The starting design is a nanobody set against a cadherin domain of human protocadherin alpha-7. All structures and binding outcomes here are computed predictions, and none has been tested experimentally.

Target sequence: DRTLYTVKLPENVSIGTLVIHPNASDLDEGLNGDIIYSFSSDVSPDIKSKFHMDPLSGAITVIGHMDFEESRAHKIPVEAVDKGFPPLAGHCTVLVEVVDVNDNAPQL

Starting nanobody: QVQLVESGGGLVQAGGTLKLSCAASGSISSMLLMAWYRQAPGKQRELVASIWIDGKTGYADSVKGRFTISKDNAENTLYLRMNSLKPEDTAVYYCKADEIYDQTLYKYWGQGTQVTVSS

Numbering runs sequentially along each chain. On one side of the interface, the binder's CDR2 meets a target loop: W52 lies against target K83 and P87, and D54 forms a salt bridge with K83. Nearby, binder L47 covers target F85 and P86. On the other side, CDR3 runs along a target strand, with binder Q103 and L105 making backbone hydrogen bonds to target F39. Two salt bridges flank this stretch, from binder D102 to target K48 and from binder K107 to target E79.

Each variant is made from the parent, the best nanobody so far, which is initially the starting design.

The first variant changes W to N at position 52 and D to R at position 54, both in CDR2, and the modelled interaction gets much weaker. No reliable binding arrangement emerges. Asparagine offers target K83 and P87 far less surface than tryptophan, and arginine puts a positive charge where an acid pairs with K83, so either could be responsible.

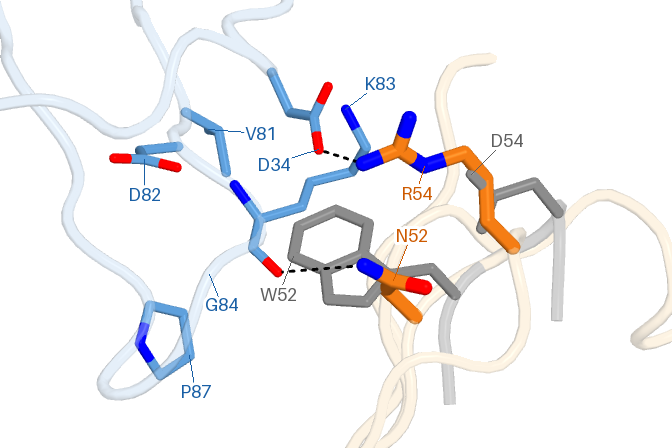
Binder positions 52 (W to N) and 54 (D to R) near target K83 and P87, with old side chains gray, new ones orange and target residues blue. These views use one predicted model apiece and draw its polar contacts as dashes; the description keeps to bonds found in a majority of the models.

Combining Y to S at position 59, T to K at 104 and K to H at 107 is expected to reduce affinity. The variant's placement is uncertain, but the parent offers clues. Its T104 hydrogen-bonds to target K48, which a lysine might repel, and a mostly neutral histidine would be a poorer partner for target E79.

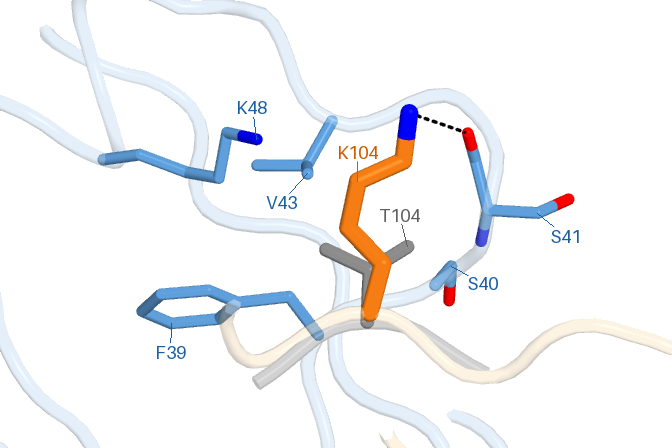
T to K at binder position 104, with target S41, V43 and K48.

Changing G to Y at position 58 and D to Q at 102 is predicted to be damaging, again without a dependable structure. Glutamine removes the charge that pairs with target K48, while tyrosine may crowd target F85, which the glycine only grazes.

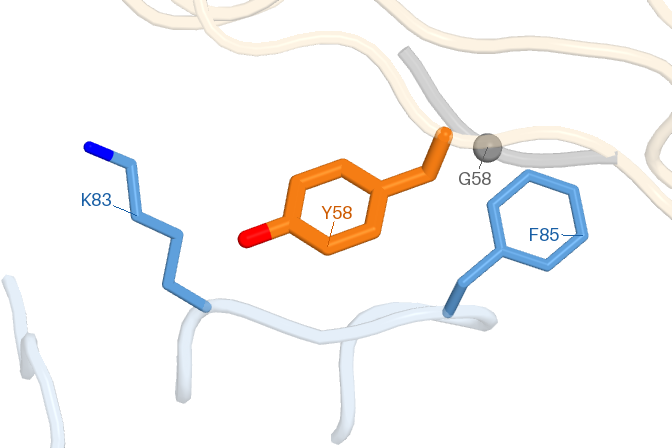
G to Y at binder position 58, beside target K83 and F85.

Two CDR3 mutations, Q to Y at position 103 and Y to E at 106, are together predicted to destabilize the complex. Y103 keeps the contacts with target F39 and H52 but loses the hydrogen bond to the target M53 backbone, and E106 finds no steady partner. Binder I100 and T104 also lose packing, suggesting that the loop sits less snugly.

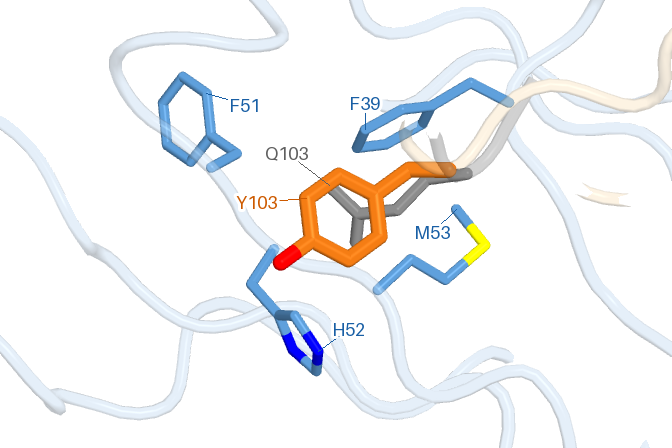
Q to Y at binder position 103, with target F39, H52 and M53.

The pairing of D to E at position 102 with T to L at 104 is predicted to be tolerated, with no gain, so the parent stays. The salt bridge and hydrogen bond to target K48 disappear, as do contacts made by binder I100 and L105. The new leucine's hydrophobic packing against target F39 and V43 may compensate.

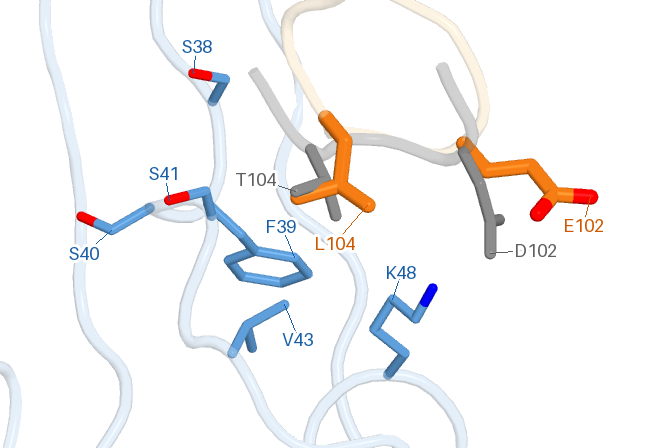
Binder positions 102 (D to E) and 104 (T to L), near target F39, V43 and K48.

With G to N at position 58 and K to R at 107, the modelled interaction is about unchanged, and the parent is retained. N58 gains contact with target F85 and R107 preserves the salt bridge to target E79, while binder K56 loses its hydrogen bond to the target K83 backbone.

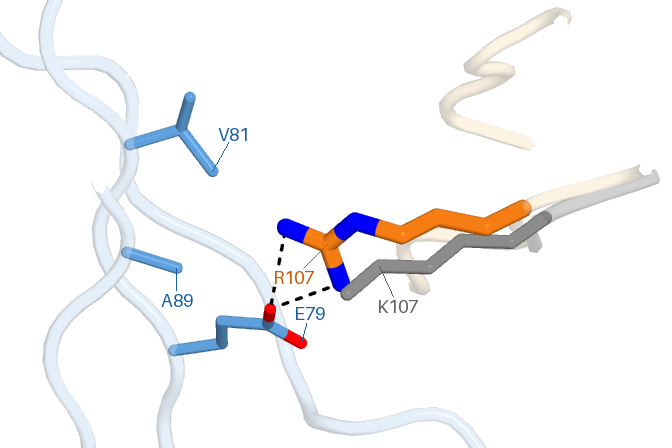
K to R at binder position 107, with target E79 and V81.

A variant with W to F at position 52, Q to Y at 103 and T to S at 104 is expected to reduce affinity. It cannot be placed with confidence. The smaller ring at 52 may cover target K83 and P87 less well, and serine lacks the methyl group that threonine can offer target V43.

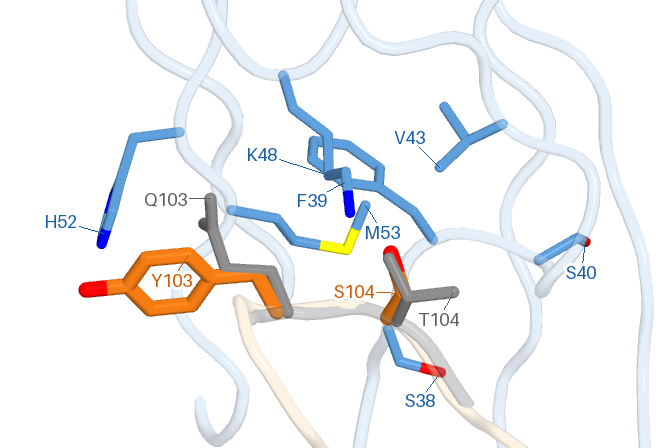
Binder positions 103 (Q to Y) and 104 (T to S), near target F39, V43 and H52.

Changing Q to M at position 103 along with K to R at 107 is expected to enhance affinity, and this variant becomes the parent. M103 gives up the hydrogen bond to target M53 but retains the backbone pairing, and its flexible, nonpolar side chain may suit the rings of target F39 and H52. R107 still pairs with target E79. Since the earlier R107 variant brings no gain, methionine is the likelier contributor, though it is not tested alone.

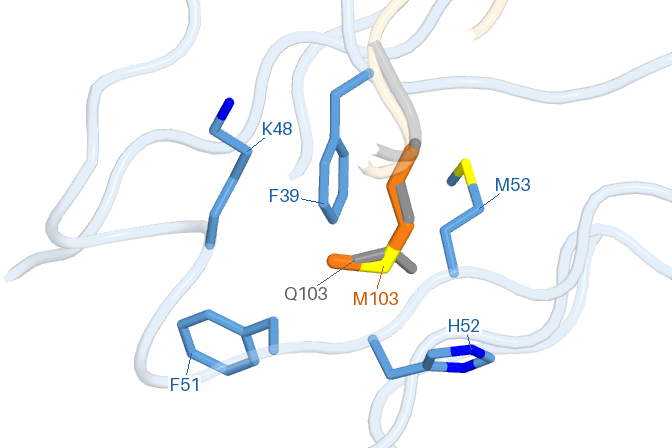
Q to M at binder position 103, with target F39, H52 and M53.

With W to E at position 52, K to R at 56 and I to F at 100, the modelled interaction gets weaker. R56 gains a salt bridge to target D34, and F100 extends its packing from target S38 to I36 and P55. However, E52 trades aromatic packing for a negative charge near that same D34, and binder D54 loses its bridge to target K83. These costs plausibly outweigh the gains.

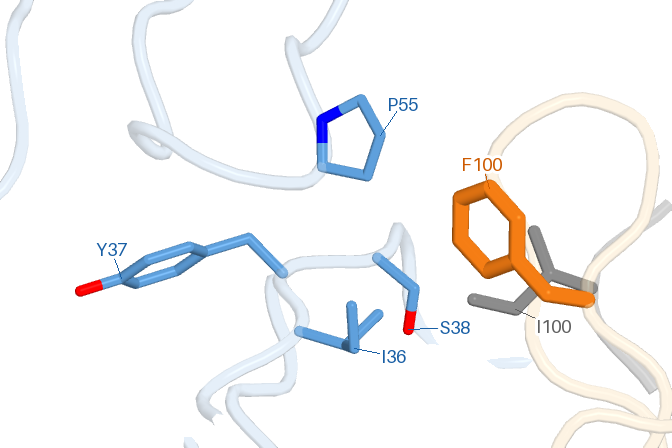
I to F at binder position 100, with target I36, S38 and P55.

In CDR2, K to Y at position 56 plus Y to D at 59 is predicted to be helpful, and both are carried forward. The contacts do not explain why: before and after, these positions only brush target K83 and F85, respectively, and some packing elsewhere is lost.

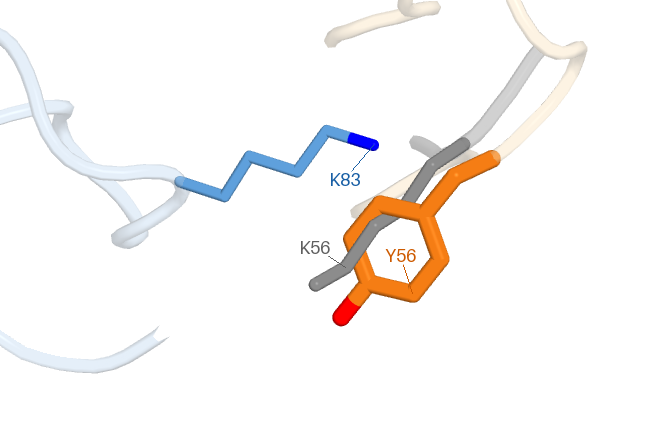
K to Y at binder position 56, beside target K83.

Mutating S to T at position 50, D to G at 102 and L to F at 105 is predicted to be very harmful. T50 still rests on target F85, and F105 adds packing against target S38, E79 and V81. Glycine, though, loses the salt bridge to target K48 and may loosen CDR3. The tolerated E102 variant also lacks that bridge, so its loss is probably not the whole explanation.

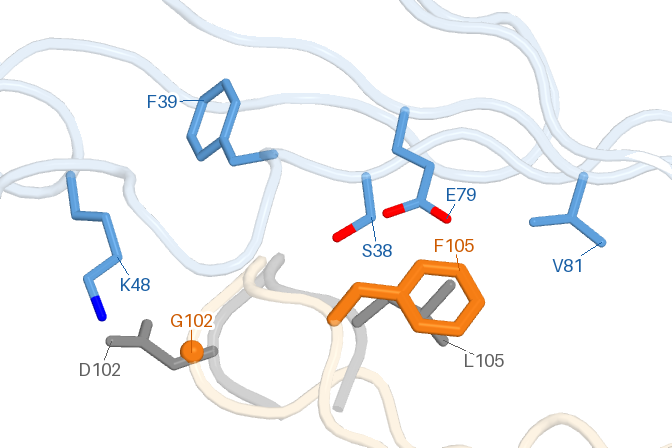
Binder positions 102 (D to G) and 105 (L to F), near target K48, E79 and V81.

Together, L to M at position 32, G to N at 58 and L to P at 105 are predicted to stabilize the complex, giving a new parent. M32 keeps CDR1 against target I36, and N58 adds packing on target F85. Proline, which has no backbone NH, loses the hydrogen bond to target F39 and rests against target S41 instead. Its rigidity may help hold CDR3 in a suitable shape.

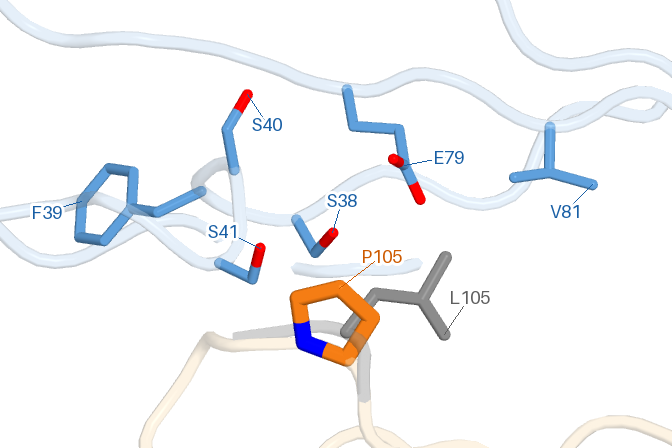
L to P at binder position 105, with target F39 and S41.

Changing W to F at position 52 and P back to L at 105 is expected to reduce affinity sharply. F52 touches target I36 and K83 but loses tryptophan's contacts with target D82 and P87. L105 only skims the target and does not recover its backbone hydrogen bond, so both sites may contribute.

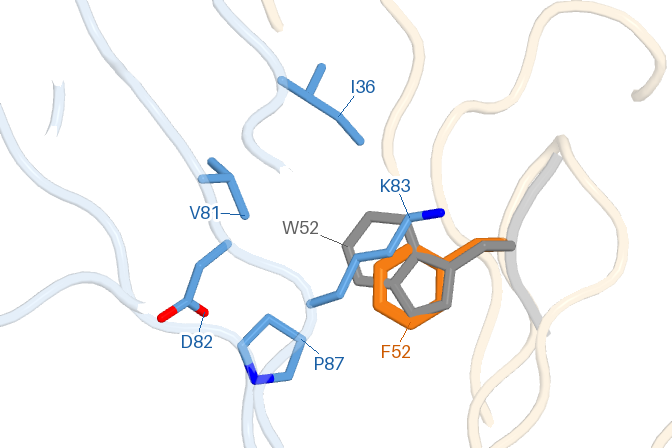
W to F at binder position 52, with target I36, D82, K83 and P87.

The combination of L to I at position 33, D to A at 54 and N to G at 58 is predicted to be damaging. I33 gains packing on target I36 and P87, apparently too little to offset losing both the salt bridge to target K83 and asparagine's packing on target F85.

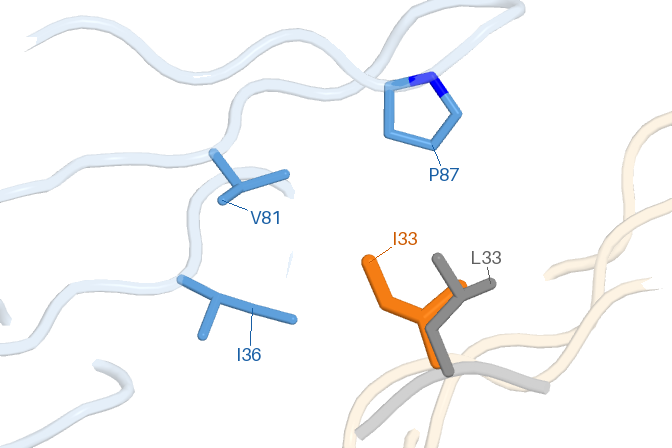
L to I at binder position 33, with target I36, V81 and P87.

With W to E at position 52, N to Y at 58 and D to E at 102, the modelled interaction gets far weaker, and no trustworthy arrangement is found. E102 is tolerated in an earlier pairing, so suspicion falls more on the missing tryptophan or on added bulk beside target F85.

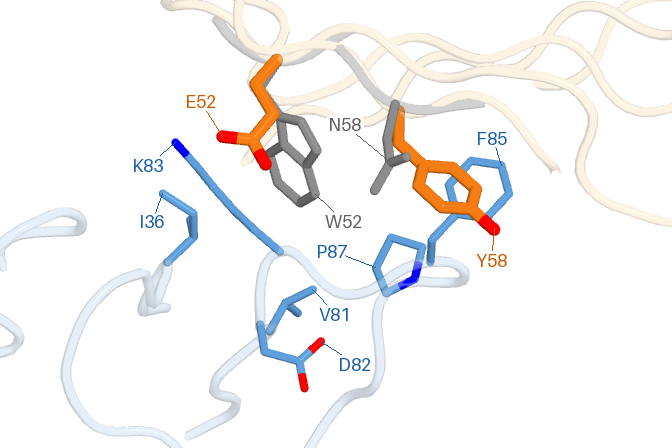
Binder positions 52 (W to E) and 58 (N to Y), laid onto the parent's pose near target K83, F85 and P87.

Mutating W to D at position 52, Y to I at 56 and D to Q at 102 is predicted to destabilize the complex greatly. The binding geometry is uncertain, but a short acid would be a poor substitute for a broad ring beside target D82 and P87, and glutamine cannot form a salt bridge with target K48.

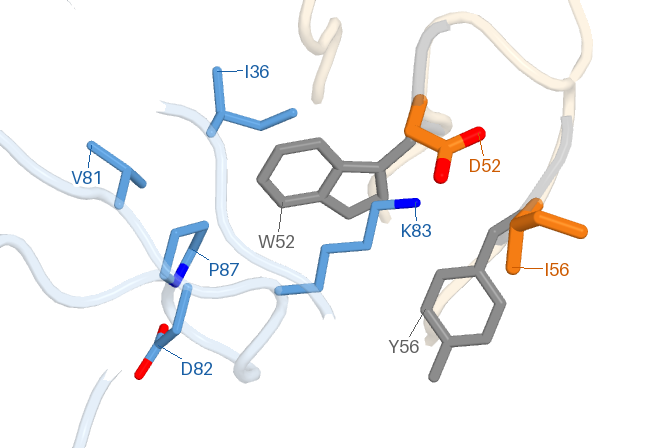
Binder positions 52 (W to D) and 56 (Y to I), laid onto the parent's pose near target D82, K83 and P87.

The best design overall is therefore the current parent, carrying M32, Y56, N58, D59, M103, P105 and R107. Its modelled interaction is much stronger than that of the starting design, although confidence in its interface is only moderate.

Final nanobody: QVQLVESGGGLVQAGGTLKLSCAASGSISSMMLMAWYRQAPGKQRELVASIWIDGYTNDADSVKGRFTISKDNAENTLYLRMNSLKPEDTAVYYCKADEIYDMTPYRYWGQGTQVTVSS

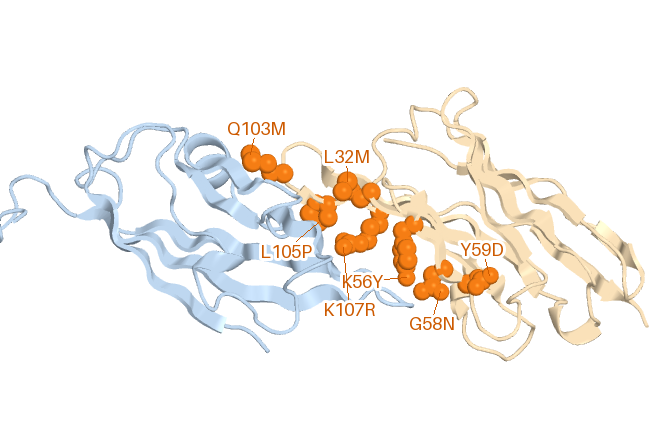
The whole final complex, with the target pale blue, the binder pale orange and side chains that differ from the start as orange spheres.

The predictions favor a binder that holds two patches of this target. At the target loop from K83 to P87, they favor tryptophan at binder position 52, an acid at 54 facing K83, and modest side chains such as binder L47 and N58 against target F85. Every variant that replaces W52 fares worse, even with phenylalanine, although each also carries other mutations.

Along the target strand around F39, they favor backbone pairing and a flexible nonpolar side chain at binder position 103, with proline at 105 and hydrophobic support from positions 32 and 100. Aspartate at 102 and arginine or lysine at 107 complement target K48 and E79. Binder Y56 and D59 are favored as a pair, for no evident structural reason.

The combinations to avoid are those that shrink or charge position 52, remove the acid at 54 or 102, or put tyrosine at 58 or 103. Extra packing elsewhere does not rescue the predicted affinity of variants that give up the tryptophan or either acid.